The starting design is a nanobody set against an ASCH domain-containing protein from Bacteroidota, whose sequence here may be just one domain.

Target sequence: MKTISIRQPWASLICHGIKDIENRTWSCPKKYLGQRVLIHSSGKPLNYDNFYDSILTNEQLLALPENKEWKDFNFCTGSIIGSVKIVDCVQNHSSIWAEKGVYNWVLKDAILFDKPISNVKGKLSFWDYPYCGIEER

Starting nanobody: QVQLVESGGGLVQVGGSLRLSCVVSGSVSRLVLIGWYRQAPGKRREMVADITSDDVINYAGSVKGRFTISRDNAKKTSYLQMNNVKPEDTGVYYCRLRSFGAYWGQGTQVTVSS

Structure prediction before any mutation:
């Protein structure tokens, strides 16, 4: 199944259905539009100390669920944590998660796995992971 | 590990003044949205006032003109100045912070006596 690597905390925010945009310097190939892809979480292990409220805008912080604290998100790395459907690729999307000057991959139907698939090395771009789970229907 | 601790509650006479403080500790870089809520016996918890890091302030209609919210980012503290208090202001006052999620203090009792 096609997989993309995304740095934390963004990978978990996507799989929780909170972040609806993946920002990339390259356009999403047309063949992946409408396709479900696995989300691999990458980056260094997250530290709770003041790090991640400083990288979000006020609007982005206020968009987080009120009933979830930092500890309620699974920010594990080196793991396949869920899946999402890529439905469009645009620029200057109005989402609070969209960055200017890059491509905004529009995401829908996020799935967070109950248990991440740990100890997975990430790769650049779209890459194949041998996933036999129930990803269809 | 974000903690909110309210202080300054107590007994106050009708028409009097009281100042509440909420100190935020733990892994918080700024007070994005901090506010005060209150709960009277047998009633729902209601918003009293909130303030953003950009100093956008909202008040409940029942306290507008009598209460003033402020914050001190260096001390990570919010203040609620309660002036001209009324019996209906009696209740437990809770501080609330929005960050990664919402955090509540344990509350401080305010009792308005005639």

Residues are numbered sequentially along each chain, not by an antibody scheme. Every structure and outcome below is a model's prediction, and none is a laboratory measurement.

The nanobody sits on the target's short helices and loops from Tyr48 to about Trp70. CDR1 runs from the target's Tyr48 past Asp53 to the helix bearing Asn58, Leu61 and Leu62, and CDR2 adds hydrogen bonds to that Asn58. In CDR3, Phe100 lies among hydrophobic target side chains, Arg96 and Arg98 form salt bridges with the target's Glu66, and the backbone pairs with the target's between Glu66 and Trp70. Each round mutates the best design so far, called the parent.

## Round 1: positions 30 and 33

In CDR1, Arg30 goes to Ser and Leu33 to Ile. The arginine hydrogen-bonds to the target's Asn58 and to the backbone of Asp53 and Leu56, while the leucine rests against the target's Leu62.

Engineered into the parent, these mutations greatly loosen predicted binding, and the model cannot place the variant with confidence. Serine is probably too short to bridge the same partners, though the isoleucine could also be responsible.

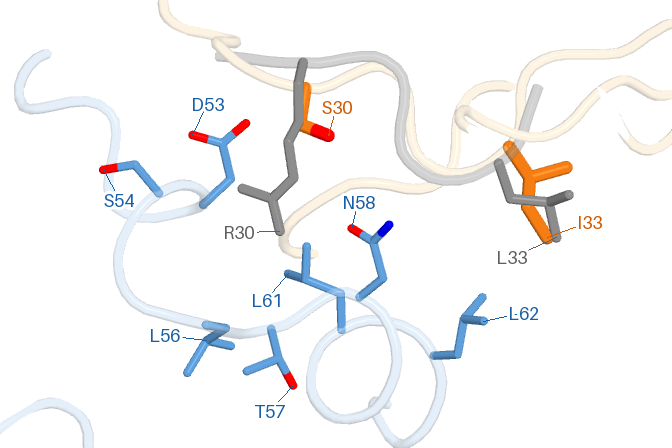
Arg30 to Ser and Leu33 to Ile near the target's Asp53, Asn58 and Leu62, with old side chains gray, new ones orange and target residues blue. The close-ups each come from a single predicted structure, whose polar contacts are dashed; the text counts only contacts that most of the models share.

## Round 2: positions 28 and 102

Val28 goes to Ile in CDR1, and Ala102 to Thr in CDR3. The valine only grazes the target's Asp53. The alanine lies against the target's Glu66, and their backbones share a hydrogen bond.

Judged against the parent, the pair confers improved predicted binding, and both mutations carry forward. Ile28 brushes the target's Phe51 and Asp53. Thr102 stays against Glu66, hydrogen-bonds to its backbone and takes over backbone pairing with the target's Lys68 from Gly101. Arg98 loses a bond to the target's Leu61 backbone. Threonine's hydroxyl plausibly suits the exposed backbone of this loop, but neither mutation is tested alone.

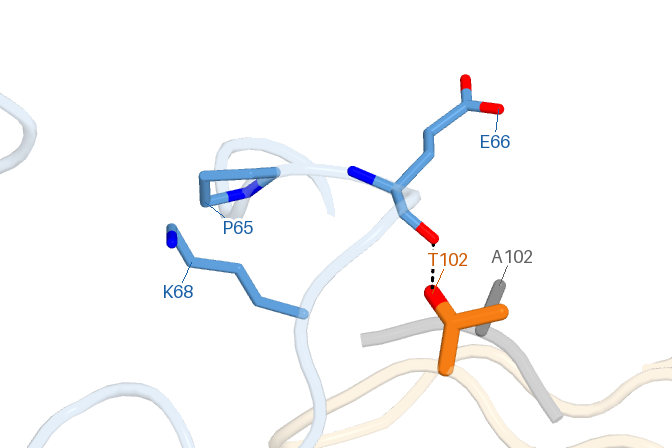
Ala102 to Thr beside the target's Pro65, Glu66 and Lys68.

## Round 3: position 100

Phe100 goes to Leu. In the parent, this CDR3 ring touches the target's Tyr52, Leu56, Leu61, Leu64, Trp70, Phe73 and Phe75.

Predicted binding rises, and the variant becomes the parent. Leu100 contacts the target's Tyr52, Asp53, Leu61 and Trp70, and pairs its backbone with that of Trp70. The binder's Arg30 also gains a bond from its backbone to the target's Asp53. Leucine touches less of the hydrophobic pocket, so a reasonable inference is that the smaller, more flexible side chain lets the surrounding loops seat better.

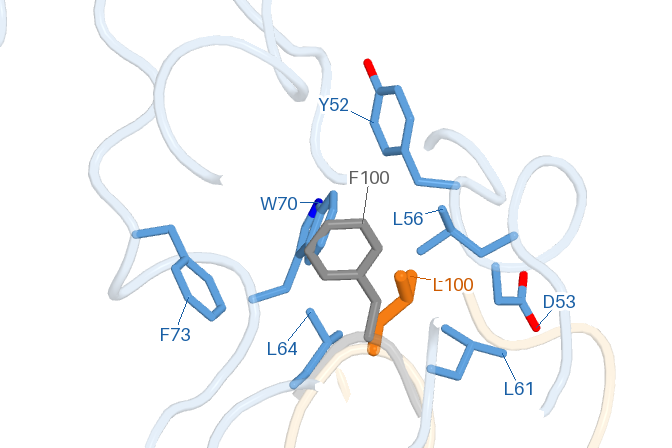
Phe100 to Leu among the target's Tyr52, Leu61, Trp70 and Phe73.

## Round 4: positions 27 and 29

In CDR1, Ser27 goes to Ala and Ser29 to Asn. Ser27 touches the target's Asp49 and hydrogen-bonds to the backbone of Tyr48 and Asp49. Ser29 bonds to the target's Asp53 through both side chain and backbone.

The model suggests that these mutations make the nanobody a tighter binder than the parent, so both are kept. Ala27 lies against the target's Asp49 and Phe51, while Asn29 meets Phe51 and keeps the backbone bond to Asp53. Covering that aromatic ring may be worth more than the serines' hydrogen bonds, for which water competes. The credit belongs to the pair.

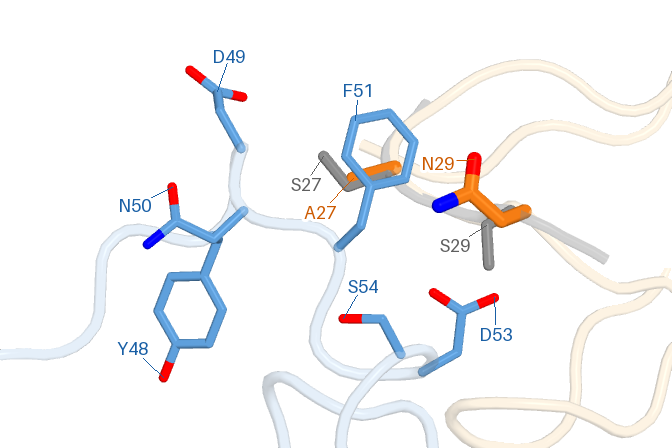
Ser27 to Ala and Ser29 to Asn near the target's Asp49, Phe51 and Asp53.

## Round 5: position 101

Gly101 goes to Pro. This CDR3 glycine makes only glancing contact with the target's Leu64, Lys68, Glu69 and Trp70.

Per the model, binding moves sharply downward, and no reliable pose emerges. Proline restricts the backbone and removes its amide hydrogen, which may disrupt the way CDR3 follows the target's loop. The parent stands.

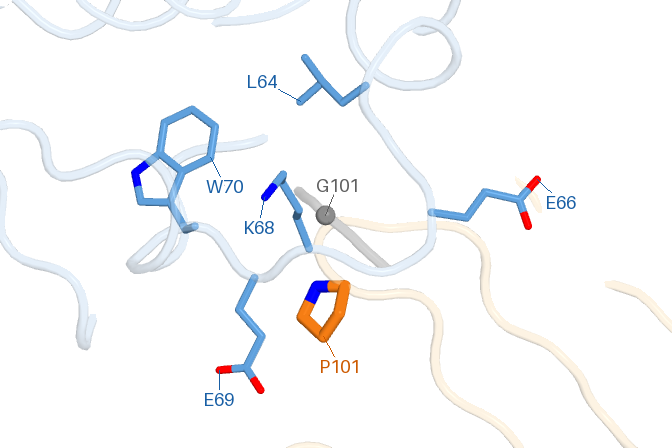
Gly101 to Pro beside the target's Leu64, Lys68, Glu69 and Trp70.

## Round 6: positions 29 and 96

Asn29 goes to Lys, and Arg96 to Val. The asparagine touches the target's Phe51 and bonds through its backbone to Asp53, while the arginine forms a salt bridge with the target's Glu66.

Built into the parent, these mutations greatly weaken predicted binding and leave the placement uncertain. Valine cannot form a salt bridge, which offers one explanation, but a long, charged lysine beside the target's Phe51 could also be costly.

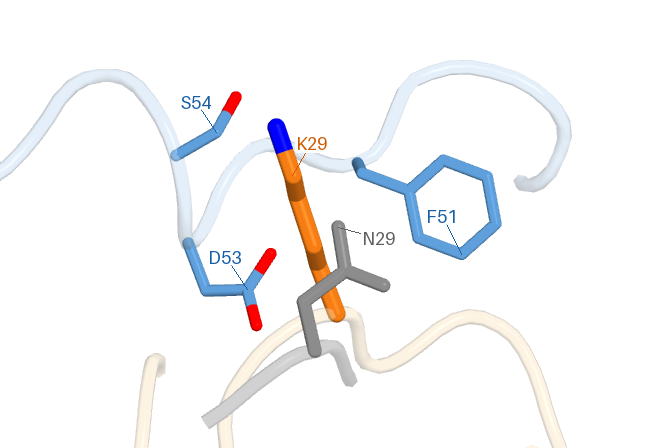
Asn29 to Lys near the target's Phe51, Asp53 and Ser54.

## Round 7: position 99

Ser99 goes to Phe. The serine, in CDR3, lightly brushes the target's Asp53, Leu61 and Leu64.

Compared with the parent, this mutation confers much poorer predicted binding, with no dependable model of the complex. Light contact need not mean spare room: a bulky ring here may crowd the target or reshape the loop carrying the binder's Leu100.

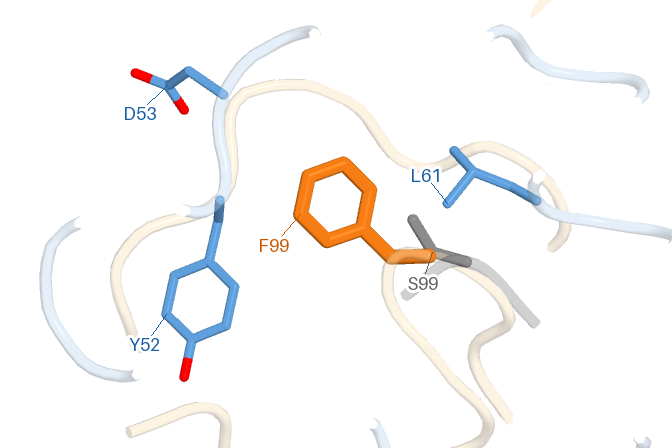
Ser99 to Phe near the target's Tyr52, Asp53 and Leu61.

## Round 8: positions 99 and 102

Ser99 goes to Ile, and Thr102 to His. The serine skims the target's Asp53, Leu61 and Leu64. The threonine lies against the target's Glu66 and bonds to the backbone of Glu66 and Lys68.

Predicted binding falls steeply, and the model settles on no trustworthy pose. Both replacements add bulk. The result fits the idea that position 99 needs a small residue, although histidine may equally disturb the backbone pairing at 102.

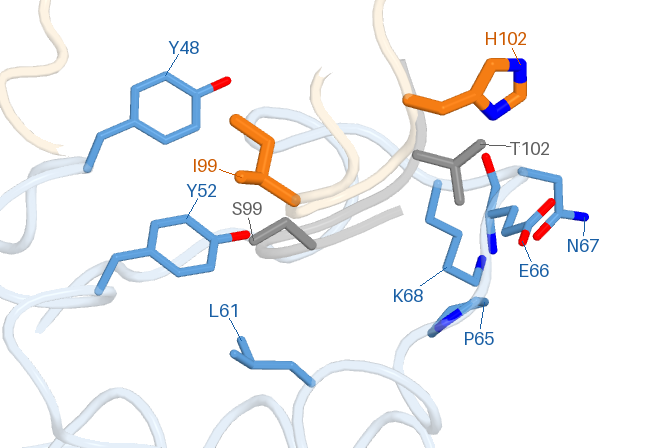
Ser99 to Ile and Thr102 to His with the target's Leu61, Glu66 and Lys68.

## Round 9: position 98

Arg98 goes to Pro. This arginine lies along the target's Leu62 and Glu66, forms a salt bridge with Glu66, and hydrogen-bonds to the backbone of Leu62 and Leu64.

The mutation is expected to make the nanobody a far looser binder than the parent, and its position is unresolved. Arginine suits the end of a helix, where free carbonyls can accept its hydrogen bonds. Proline offers neither those bonds nor the charge, and may also distort CDR3.

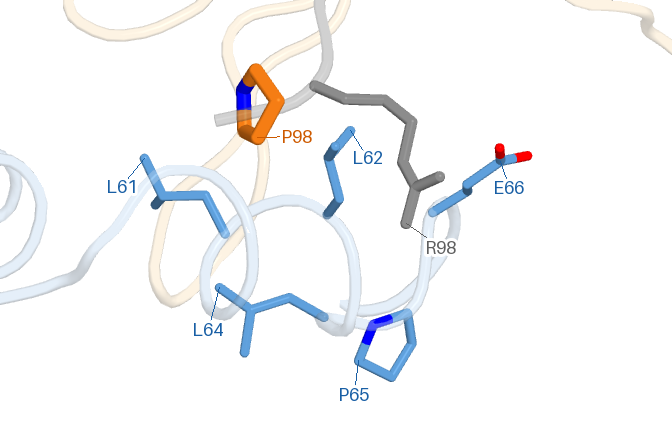
Arg98 to Pro beside the target's Leu62, Leu64 and Glu66.

## Round 10: position 103

Tyr103 goes to Asn. In the parent, this CDR3 tyrosine leans against the target's Glu69 and hydrogen-bonds to the backbone of Trp70.

Per the model, binding drops far below the parent's, with no convincing placement. Asparagine can form hydrogen bonds, but it probably lacks the reach to make this one and the broad face to cover the target's Glu69.

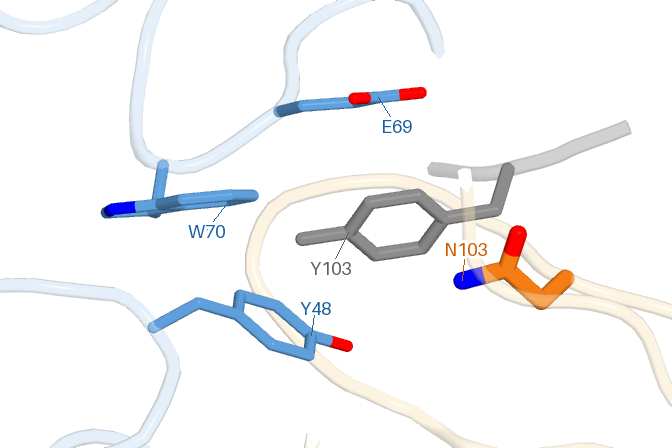
Tyr103 to Asn near the target's Tyr48, Glu69 and Trp70.

## Round 11: positions 54 and 103

The binder's Asp54, in CDR2, goes to Gln, and Tyr103 goes to Asn. The aspartate just reaches the target's Asn58, while the tyrosine contacts the target's Glu69 and the Trp70 backbone.

Introduced together, the mutations greatly loosen predicted binding, and the pose is uncertain. Tyr103 to Asn does this by itself, so we learn only that glutamine at 54 does not rescue it.

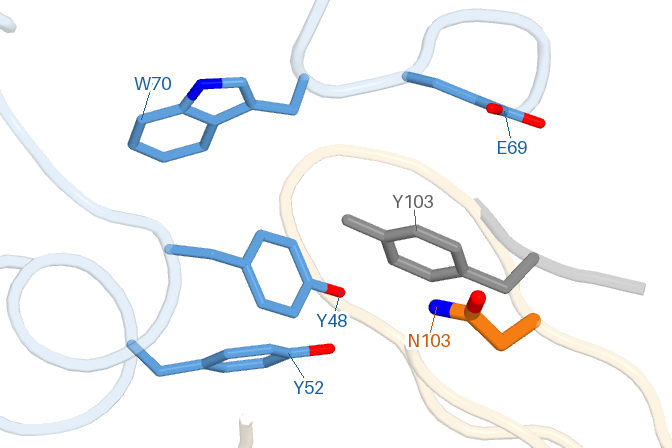
Tyr103 to Asn with the target's Tyr52, Glu69 and Trp70.

## Round 12: positions 96 and 100

Arg96 goes to Gln, and Leu100 to Glu. The arginine pairs with the target's Glu66, and the leucine nestles among the target's Tyr52, Asp53, Leu61 and Trp70.

Set against the parent, the pair confers greatly diminished predicted binding, and the model cannot dock it reliably. Either mutation could be the cause: glutamine gives up the salt bridge, and glutamate brings a negative charge to a largely hydrophobic pocket beside the target's Asp53.

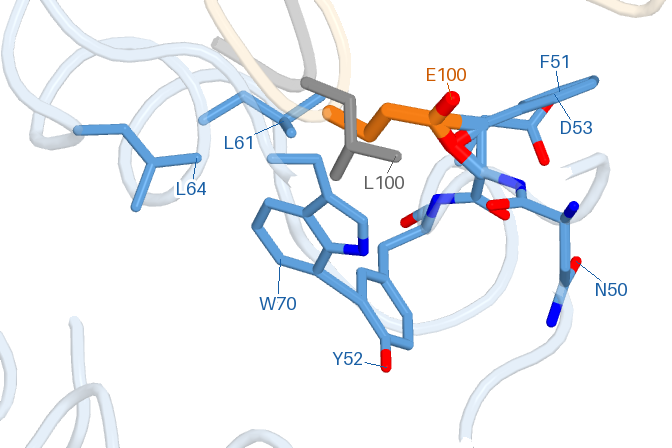
Leu100 to Glu among the target's Tyr52, Asp53, Leu61 and Trp70.

## Round 13: positions 100 and 103

Leu100 goes to Tyr, and Tyr103 to Lys. The leucine occupies the pocket by the target's Tyr52, Leu61 and Trp70, and the tyrosine meets the target's Glu69 and the Trp70 backbone.

Predicted binding falls a long way, with no credible pose. Lysine might seem a good partner for the target's Glu69, but the pair removes the ring at 103 and puts a large, hydroxyl-bearing one in the pocket. Either could outweigh any attraction.

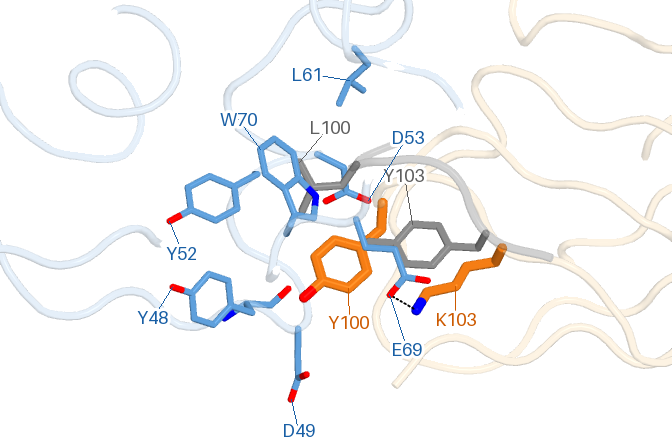
Leu100 to Tyr and Tyr103 to Lys near the target's Tyr52, Leu61, Glu69 and Trp70.

## Round 14: position 100

Leu100 goes to Phe, the starting residue. The leucine contacts the target's Tyr52, Asp53, Leu61 and Trp70.

The model indicates a far looser binder than the parent. Phe100 keeps those partners and adds the target's Leu56, Leu64 and Phe75, so the contacts alone do not explain the drop. Together with round 3, it suggests that leucine's shape fits better even though the ring touches more.

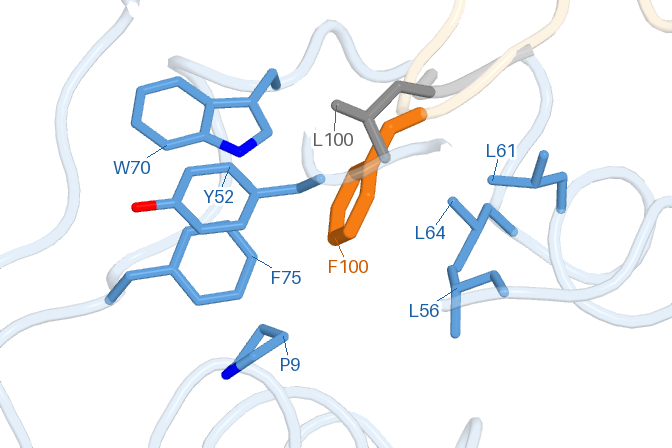
Leu100 to Phe among the target's Tyr52, Leu56, Leu64, Trp70 and Phe75.

## Round 15: positions 30 and 33

Arg30 goes to Glu, and Leu33 to Met. The arginine bonds to the target's Asp53, Asn58 and the Leu56 backbone, and the leucine touches the target's Leu62.

Per the model, binding moves strongly downward, and the arrangement is left in doubt. Glutamate cannot donate hydrogen bonds to backbone carbonyls and may repel the target's Asp53. As in round 1, losing the arginine is a plausible cause, but position 33 changes too.

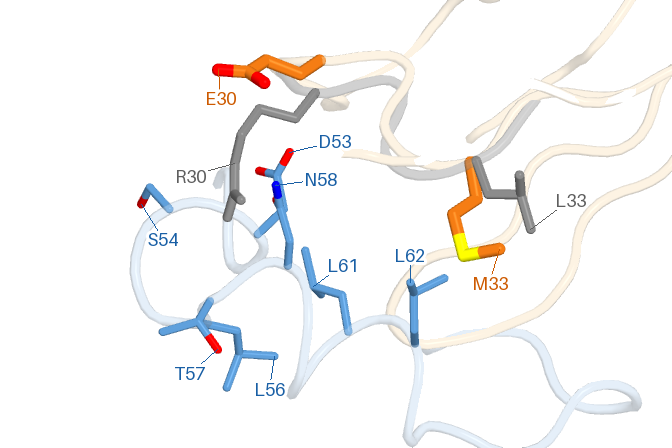
Arg30 to Glu and Leu33 to Met, laid onto the parent's pose near the target's Asp53, Asn58 and Leu62.

## Round 16: positions 28 and 32

Ile28 goes to Asp, and Val32 to Tyr. The isoleucine grazes the target's Phe51 and Asp53, while the valine sits against the helix at the target's Asn58, Leu61 and Leu62.

Placed in the parent, these mutations greatly weaken predicted binding and yield no secure pose. Tyrosine may be too large to lie against the helix, and aspartate adds negative charge near the target's Asp53. Their effects cannot be separated.

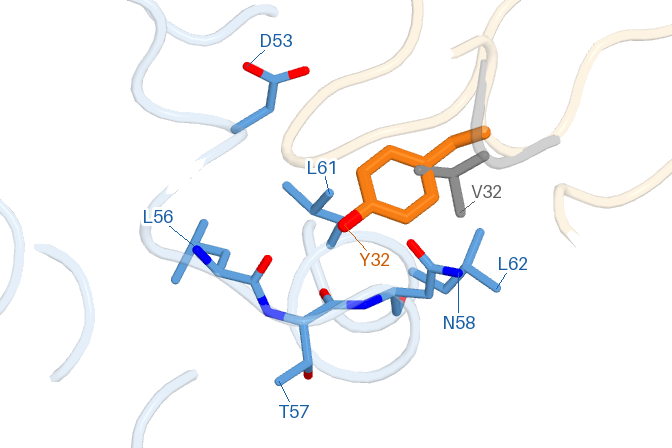
Val32 to Tyr, laid onto the parent's pose beside the target's Asn58, Leu61 and Leu62.

## Round 17: positions 100 and 102

Leu100 goes to Phe, and Thr102 to Ser. The leucine touches the target's Tyr52, Asp53, Leu61 and Trp70, and the threonine engages the target's Glu66 and Lys68.

Judged against the parent, the pair confers much weaker predicted binding. Phe100 makes the same contacts as in round 14 and Ser102 keeps the threonine's, while Tyr103 loses its bond to the target's Trp70 backbone. Phenylalanine alone gives a large drop, so the serine's own effect remains unclear.

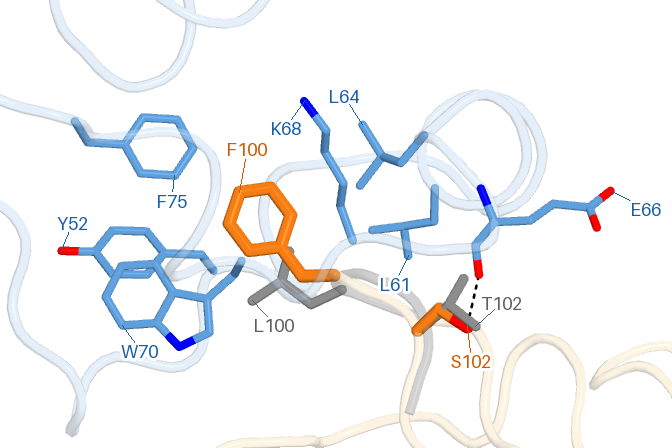
Leu100 to Phe and Thr102 to Ser with the target's Leu61, Glu66, Lys68 and Trp70.

## What the target wants

The best design is the parent from round 4, carrying Ser27 to Ala, Val28 to Ile, Ser29 to Asn, Phe100 to Leu and Ala102 to Thr. It is predicted to bind far better than the start, with a confidently modelled interface.

Final nanobody: QVQLVESGGGLVQVGGSLRLSCVVSGAINRLVLIGWYRQAPGKRREMVADITSDDVINYAGSVKGRFTISRDNAKKTSYLQMNNVKPEDTGVYYCRLRSLGTYWGQGTQVTVSS

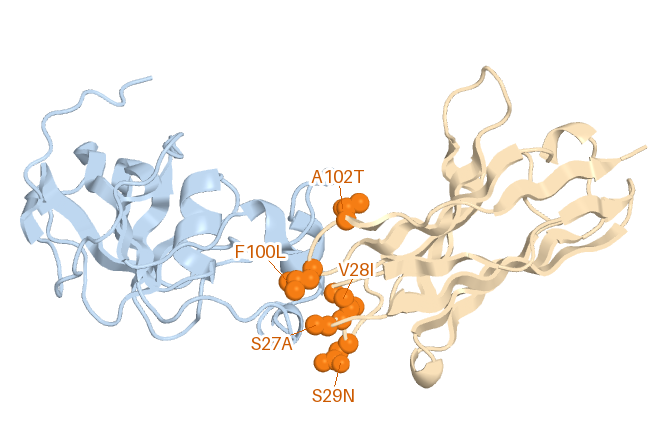
The final complex, with the target pale blue, the binder pale orange and the side chains that differ from the start as orange spheres.

In CDR3, the predictions favor a medium-sized aliphatic residue at 100, leucine rather than phenylalanine, for the pocket by the target's Tyr52, Leu61 and Trp70. They also favor arginine at 98 for the target's Glu66 and nearby backbone, tyrosine at 103 for Glu69 and Trp70, and small serine and glycine at 99 and 101. Each of these preferences rests on a single mutation.

Evidence from paired mutations is less certain. It favors arginine at 96 for the target's Glu66, threonine at 102 for that loop's backbone, and arginine at 30 for the target's Asp53, Leu56 and Asn58. It also supports Ala27, Ile28 and Asn29 near the target's Phe51, and the modest hydrophobic side chains of Val32 and Leu33 against the target's Leu62.

The predictions argue against proline at 98 or 101, bulk at 99 and a ring at 100. More tentatively, they argue against giving up the interface arginines or bringing acidic side chains near the target's Asp53.